The target was a HEAT repeat domain-containing protein from Bacillota, or possibly one domain of it. The site addressed by the antibody Fv was mostly helical, with a few adjoining loop residues.

Target sequence: MNDQKEIEKIKKLTEKKKTAPIIKMMGKADSDVLVVALDALGKIGDEDSFNMITHYLEHEDAKVRVAACKAALVIDTEYMKTRVRHQLMVETDPEAKKQMQEAMNSSKETRV

Starting Fv: VH: QVQLQESGPGLVKPSQTLSLTCSFSGFSLSTTAVAVGWIRQPSGKGLEWLAYIFYDGDASYNPSLKSRLTISKDTSKNQVSLKITSVTAADTAVYFCARADLWQFSYWGQGTLVTVSS VL: DIQMTQSTSSLSASVGDRVTITCRASQRVFHIVAWYQQKPGKAVKLLIYYASSLQSGVPSRFSGSGSGTDYTLTISSLQQEDFATYFCQQYSYAPLTFGQGTKLEIK

A model of the two together, with the target as the first chain:
């Protein structure tokens, strides 16, 4: 039940580009809230968002790892593309690996 | 232990194609999520990144040189090759190959000098 | 393209000195900066990555710092073997770009 309130708060903070409060919420959030928070950080794209997305690429929950990869690709730096490529190599969850590959392929098409 | 070694022609005439090979050991592109790339250094000047190729075959090129560059890999031979077409004296440099571990070049070869001269 | 500028091309110092080499990026590079040591006839050596992380096997007298556009390499107590040219590099955006180098000469 708290998820819906947290999700709405993250959406408001994203509109205001308030990175620090979003990061604070992530420390105790469940995976569904983390997915929304990572999407928000990708859209904000500041230095703190960049660092947090990188940290969550190795999260224990595969759907959080996928969300981190998608957010990394939104920031669209050579570093983030390489980081996602590394994650694809080591990813053990077949569905997460598939989703990460699809996100990478879509990123390349949009840029070209 | 990771080692890389460049081999190249030493001397190339203007307008020809420069071909370089990087042979490496201590890792494989089939089992390590890295890239291998090329950097050059003209005499008394700075370092210029040329290209790298990832383990999955995807390549990235310096846009200012992209029309003249082709990078390729032969994973079974532990080799990465670079071709530079239509060379001029401006392409005279020491050419390094290097392994990129998630973006920084963590291991470098000794370099090979290529001189473009008639 | 992101230009990496090392404002000092040559720097003289004595063994035991604290030495600081600076590097400025023409735009933000997200801490994605490396430092390299180059000696004639030797392979280039990575010293620092991620602006401040020390590469394995590099002496602890080397350190890096910085954020945004301003980055530094520090040698806390210069040794005879530290005579070399030092390059910074950004790897946040293609093309990957290097500073022009700072040659460290021992007085």
């Amino acid at each position: 039940m708290n998820d819906q309130k947290e999700i709405e708060k993250i959406k408001k903070l994203t509109e205001k580009k308030k990175t620090a409060p979003i990061i604070k919420m992530m420390g105790k959030a469940d995976s569904d809230v983390l997915v929304v928070a990572l999407d928000a950080l990708g859209k904000i794209g500041d230095e703190d968002s960049f660092n947090m997305i990188t940290h969550y690429l190795e999260h224990e929950d595969a759907k959080v790892r996928v969300a981190a990869c998608k957010a990394a690709l939104v920031i669209d730096t050579e570093y983030m593309k390489t980081r996602v490529r590394h994650q694809l190599m080591v990813e053990t969850d077949p569905e997460a690996k598939k989703q990460m590959q699809e996100a990478m392929n879509s990123s390349k098409e949009t840029r070209v | 232990q990771v080692q890389l070694q460049e081999s190249g022609p030493g001397l190339v005439k203007p307008s020809q194609t420069l071909s370089l090979t990087c042979s490496f050991s201590g890792f494989s592109l089939s089992t390590t999520a890295v890239a291998v790339g090329w950097i050059r250094q003209p005499s008394g000047k700075g370092l210029e990144w040329l290209a790298y190729i990832f383990y999955d075959g995807d390549a990235s090129y310096n846009p200012s040189l992209k029309s003249r560059l082709t990078i390729s890999k032969d994973t079974s031979k532990n080799q990465v090759s670079l071709k530079i077409t239509s060379v001029t004296a401006a392409d005279t440099a020491v050419y390094f190959c290097a392994r990129a571990d998630l973006w920084q070049f963590s291991y470098w070869g000794q370099g090979t000098l290529v001189t473009v001269s008639s | 393209d992101i230009q990496m500028t090392q404002s000092t091309s040559s720097l003289s110092a004595s063994v035991g000195d604290r030495v600081t080499i600076t590097c400025r990026a023409s735009q933000r590079v997200f801490h994605i900066v490396a430092w390299y040591q180059q000696k004639p006839g030797k392979a280039v050596k990575l010293l620092i990555y991620y602006a401040s992380s020390l590469q394995s096997g590099v002496p602890s007298r080397f350190s890096g710092s910085g954020s945004g556009t301003d980055y530094t390499l520090t040698i806390s107590s210069l040794q005879q073997e530290d005579f070399a040219t030092y390059f910074c590099q950004q790897y946040s955006y293609a093309p990957l770009t290097f500073g022009q180098g700072t040659k460290l000469e021992i007085k």

Heavy- and light-chain residues carry the prefixes H: and L:, target residues have none, and numbering is sequential along each chain. In the starting model, the light chain lay mainly against Glu47, Phe50, Thr77 and Tyr79, while the heavy chain covered the helix bearing Glu78, Arg85, His86 and Met89. All structures and effects on binding were computed, and none was measured. Each step was built on, and compared with, the best design so far, called the template.

## Step 1: CDR-L1 and CDR-L3

Together, L:Ile32Tyr and L:Ala94Tyr reduced predicted binding, so the starting Fv remained the template. L:Ile32 had rested against Phe50 and Tyr79, whereas L:Ala94 only grazed Glu78. The variant could not be placed reliably on the target. Crowding by the larger rings was plausible, but neither swap could be blamed individually.

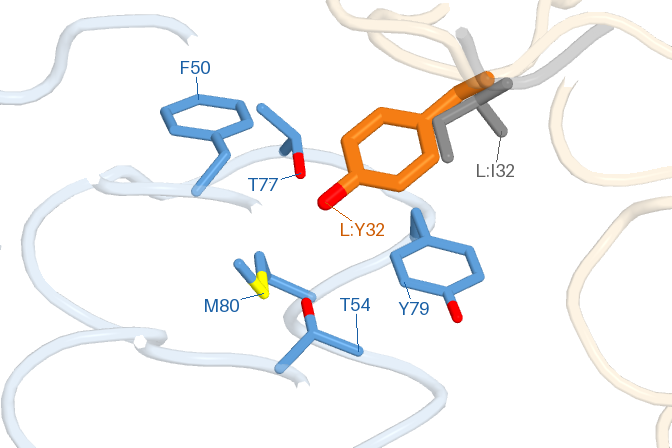
L:Ile32Tyr, with the old side chain in gray, the new one in orange and target residues, including Phe50 and Tyr79, in blue. In every panel, a dashed line is a polar contact in that particular model; the text goes by what most predictions agree on, which may be fewer bonds.

## Step 2: CDR-H3 and CDR-L3

With H:Gln104Ala and L:Ala94Lys, predicted binding was improved, and this variant became the template. Neither residue at H:104 made a lasting target contact. L:Lys94 lay near the similarly charged Lys81, normally an unfavorable arrangement, and H:Trp103 lost its packing against Tyr79. These contacts did not explain the gain, which could be credited only to the pair.

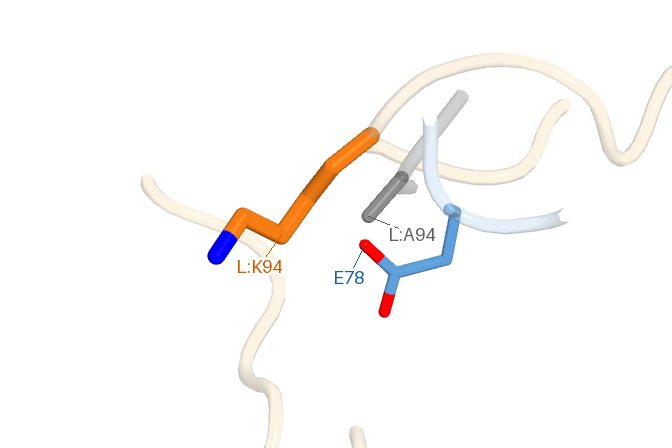
L:Ala94Lys beside Glu78.

## Step 3: CDR-H1 and CDR-H2

Combining H:Thr31Ser with H:Tyr52Phe was predicted to weaken binding, and both swaps were dropped. H:Thr31 had merely brushed Met89, while H:Tyr52 formed a hydrogen bond to Glu78. Phenylalanine lacks the hydroxyl needed for that bond, a possible cause, although the variant gave no trustworthy complex to inspect.

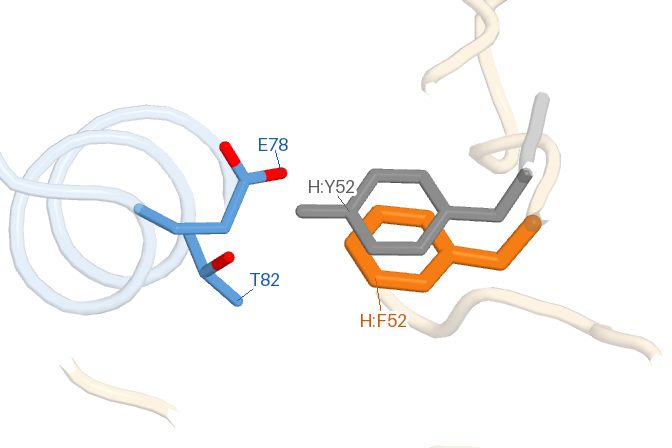
H:Tyr52Phe with Glu78 and Thr82.

## Step 4: CDR-H3

H:Leu102His left predicted binding essentially unchanged and was not retained. The leucine had packed against Thr82, Arg83 and His86, whereas the more polar histidine made no consistent contact. That packing apparently contributed little.

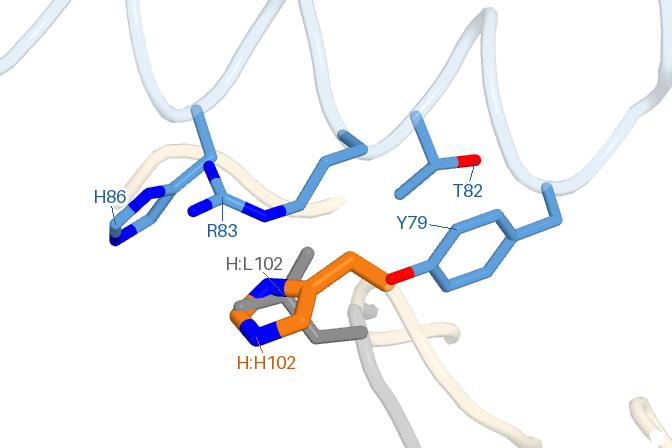
H:Leu102His with Tyr79, Thr82, Arg83 and His86.

## Step 5: CDR-L3

After L:Tyr91His, predicted binding was about the same, and the template was kept. Packing on Tyr79 gave way to glancing contact with Glu78 and Tyr79. L:Tyr50 also lost its packing on Tyr79, but H:Leu102 and H:Trp103 now met that ring, perhaps compensating.

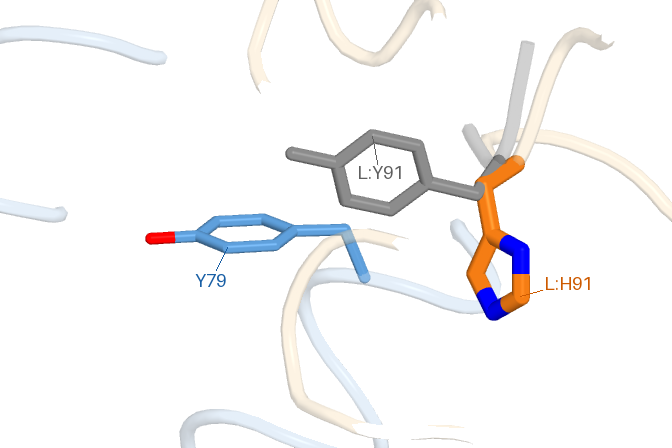
L:Tyr91His next to Tyr79.

## Step 6: CDR-H2

H:Asp56Asn caused the modelled interface to deteriorate and was rejected. The aspartate had formed a salt bridge with Arg85, which the asparagine scarcely touched. Because the two side chains are similar in size, loss of the negative charge was the likely cause.

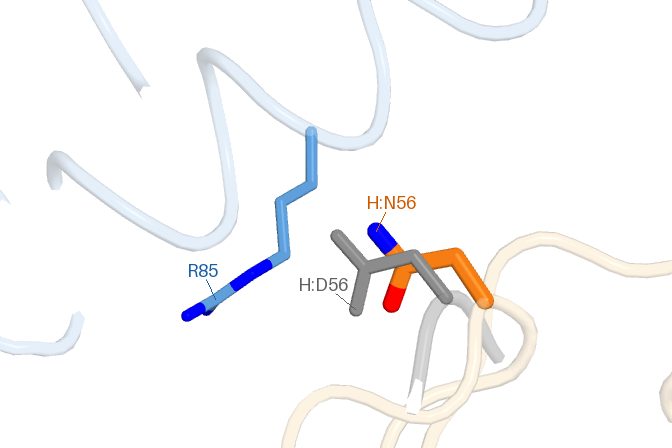
H:Asp56Asn beside Arg85.

## Step 7: CDR-H1

On its own, H:Thr31Ser made no appreciable difference to predicted binding and was not adopted. Both residues only skimmed Met89. By inference, the loss in step 3 arose from H:Tyr52Phe, although that swap was never examined alone.

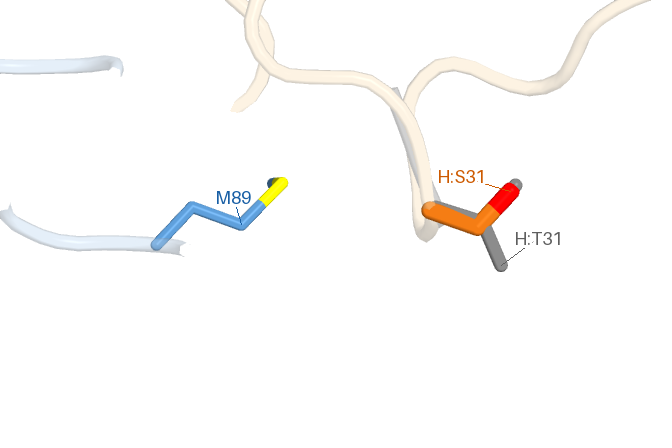
H:Thr31Ser near Met89.

## Step 8: CDR-H2

When H:Asp56Gln and H:Asp58Glu were combined, predicted binding was sharply reduced, and the template stood. Both aspartates had formed salt bridges with Arg85, and H:Asp58 also packed against it. No dependable binding geometry emerged for the variant. Removing one charge and extending the other by a methylene group probably disrupted the pairing, though the two effects were not separated.

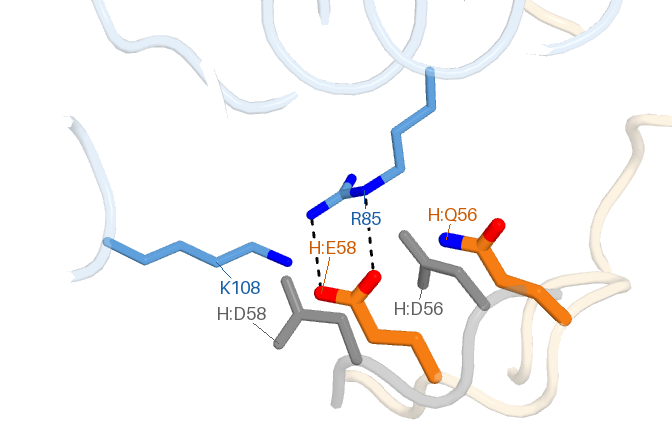
H:Asp56Gln and H:Asp58Glu with Arg85 and Lys108.

## Step 9: CDR-H1

The H:Ser30Leu swap was neutral for predicted binding and was set aside. Like serine, leucine made only marginal contact with Met89, suggesting that this position was too peripheral to benefit from added hydrophobic surface.

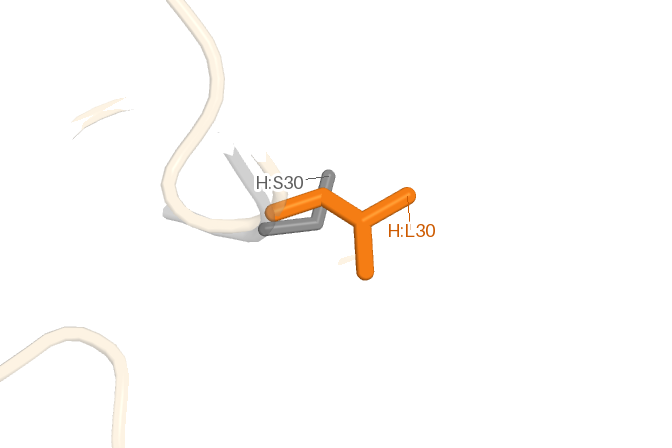
H:Ser30Leu, with no target residue close enough to be drawn.

## Step 10: CDR-H3

H:Trp103Gly was predicted to strengthen binding and entered the template. The tryptophan had no persistent target contact in the preceding template, and glycine made none. Elsewhere, Tyr79 gained a hydrogen bond with L:Tyr50 and a backbone-to-backbone one with L:Ser92, while L:Leu96 lost its packing on Glu78. The benefit appeared indirect: removing the bulky indole may have let the light chain settle against Tyr79.

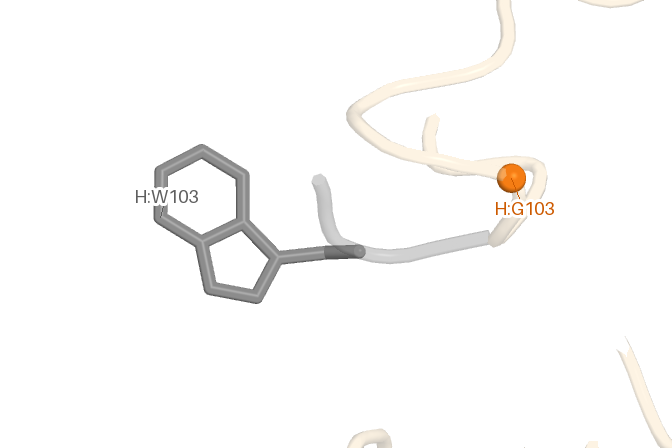
H:Trp103Gly, with the old binder overlaid on the new pose and no target residue near enough to show.

## Step 11: CDR-H1

With H:Ala33Ile, the modelled interface deteriorated, so alanine was kept. It had fitted against both His86 and Met89, whereas isoleucine retained only His86. H:Tyr55 also lost its packing on Arg85 and its hydrogen bond to that residue's backbone. The larger, branched side chain may have pushed the neighboring loop away from the helix.

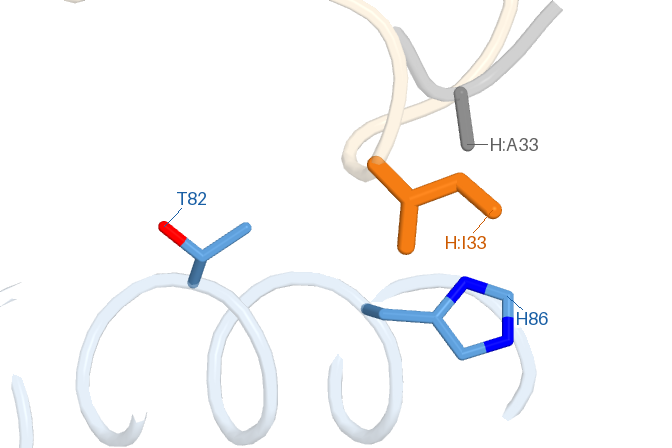
H:Ala33Ile with Thr82 and His86, the old binder superimposed on the new pose.

## Step 12: CDR-H2

H:Phe54Gln had little effect on predicted binding and was not carried forward. Phenylalanine had lain against Thr82 and Arg85. Glutamine kept only the Arg85 contact, and H:Asp56 gained packing on the same arginine. An aromatic ring therefore seemed dispensable here.

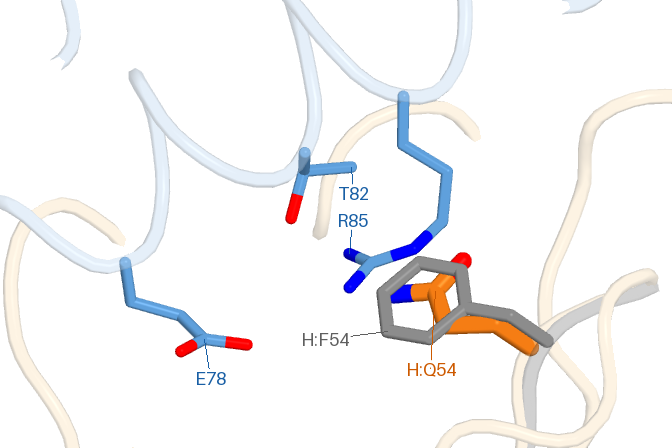
H:Phe54Gln with Glu78, Thr82 and Arg85.

## Step 13: CDR-L3

L:Ser92Leu greatly improved predicted binding, giving a new template. Serine had engaged the target through main-chain hydrogen bonds to the backbone of Glu78 and Tyr79. Leucine preserved these and added packing against Phe50 and Thr77. The gain most likely came from covering nonpolar surface that the small, polar serine could not reach.

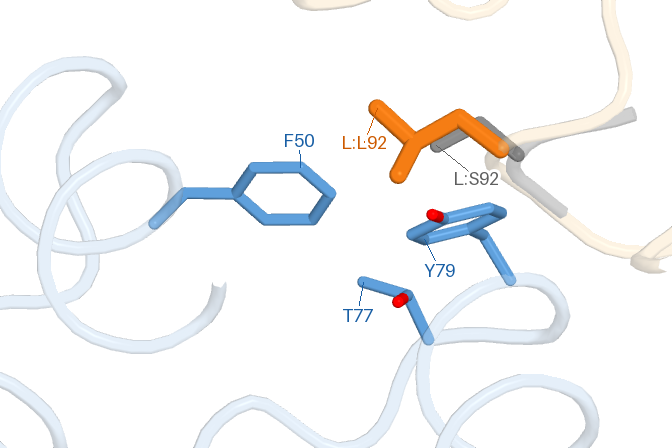
L:Ser92Leu with Phe50, Thr77 and Tyr79.

## Step 14: CDR-L3

L:Leu92Val was predicted to weaken binding, and leucine stayed. Valine maintained the backbone hydrogen bonds and the Thr77 contact but lost Phe50. L:Phe30 also ceased to pack on Asp46, and a new salt bridge between H:Asp58 and Arg111 did not offset the losses. Valine, although hydrophobic, was probably too short.

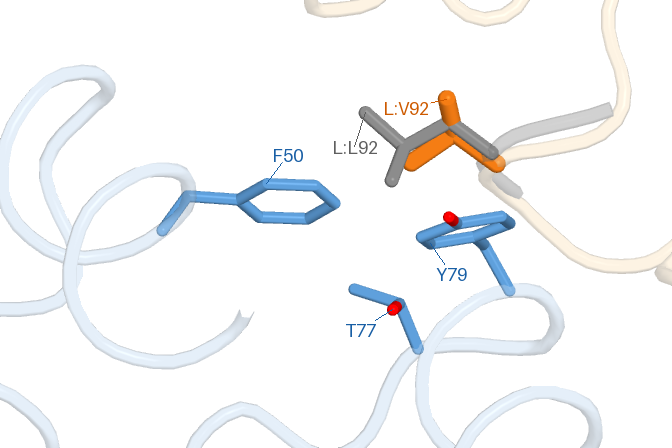
L:Leu92Val with Phe50, Thr77 and Tyr79.

## Step 15: CDR-L1

Following L:Phe30Tyr, predicted binding was effectively unchanged, and the template was retained. Tyrosine still lay against Glu47 and Phe50, but no longer against Asp46. Either aromatic ring appeared adequate, with no evident benefit from the hydroxyl.

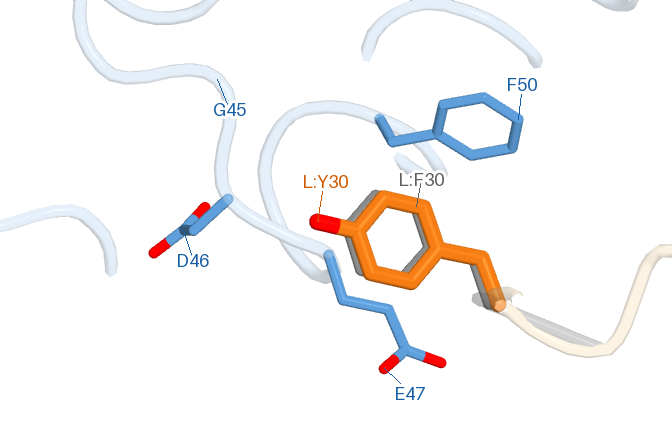
L:Phe30Tyr with Gly45, Asp46, Glu47 and Phe50.

## Step 16: CDR-H1

H:Leu29Ile left predicted binding much as it was and was not taken up. Leucine had only a faint contact with Met89, and isoleucine had no steady one, consistent with a minor role at the interface.

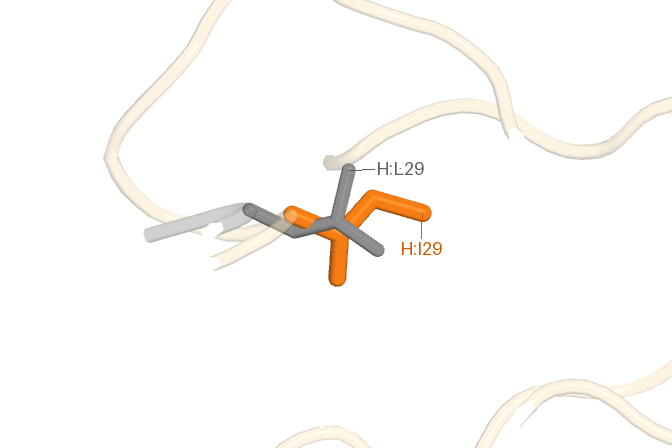
H:Leu29Ile, with no target residue within drawing range.

## Final design and preferences of the site

The best design was the template from step 13, carrying H:Trp103Gly, H:Gln104Ala, L:Ser92Leu and L:Ala94Lys. Its predicted binding was greatly improved over the start, and its interface was modelled with confidence.

Final Fv: VH: QVQLQESGPGLVKPSQTLSLTCSFSGFSLSTTAVAVGWIRQPSGKGLEWLAYIFYDGDASYNPSLKSRLTISKDTSKNQVSLKITSVTAADTAVYFCARADLGAFSYWGQGTLVTVSS VL: DIQMTQSTSSLSASVGDRVTITCRASQRVFHIVAWYQQKPGKAVKLLIYYASSLQSGVPSRFSGSGSGTDYTLTISSLQQEDFATYFCQQYLYKPLTFGQGTKLEIK

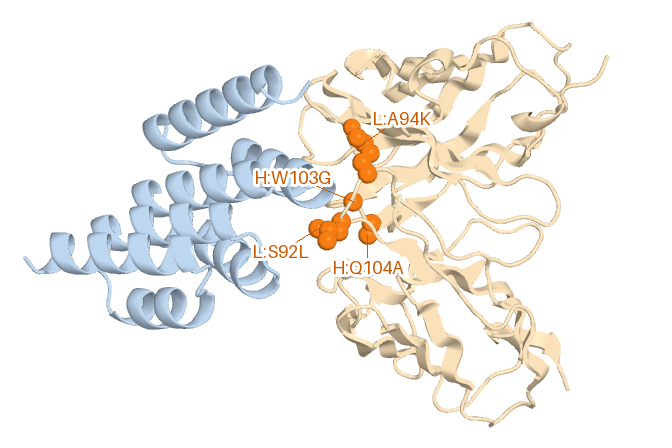
The final complex, with the target in pale blue, the binder in pale orange and side chains that differ from the start as orange spheres.

On the light chain, the predictions favored a hydrophobic side chain at L:92 long enough to reach Phe50, with its backbone bonded to Glu78 and Tyr79. Leucine outperformed both serine and valine. Around it, L:Ile32 and either phenylalanine or tyrosine at L:30 covered Phe50, while L:Tyr50 engaged Tyr79. L:Arg28 and L:His31 made polar contacts with Glu47, though neither was varied.

On the heavy chain, the models favored aspartates at H:56 and H:58 facing Arg85, with the clearer evidence for H:56. They also preferred a small residue at H:33 and, by inference, a tyrosine hydroxyl at H:52 for Glu78. Glycine served better than tryptophan at H:103. Positions H:29 to H:31, H:54, H:102 and L:91 tolerated the swaps tried without gaining from them.

The predictions argued against neutralizing H:Asp56, adding bulk at H:33, shortening L:Leu92 or placing tyrosines at L:32 and L:94 together, and probably against removing the hydroxyl of H:Tyr52.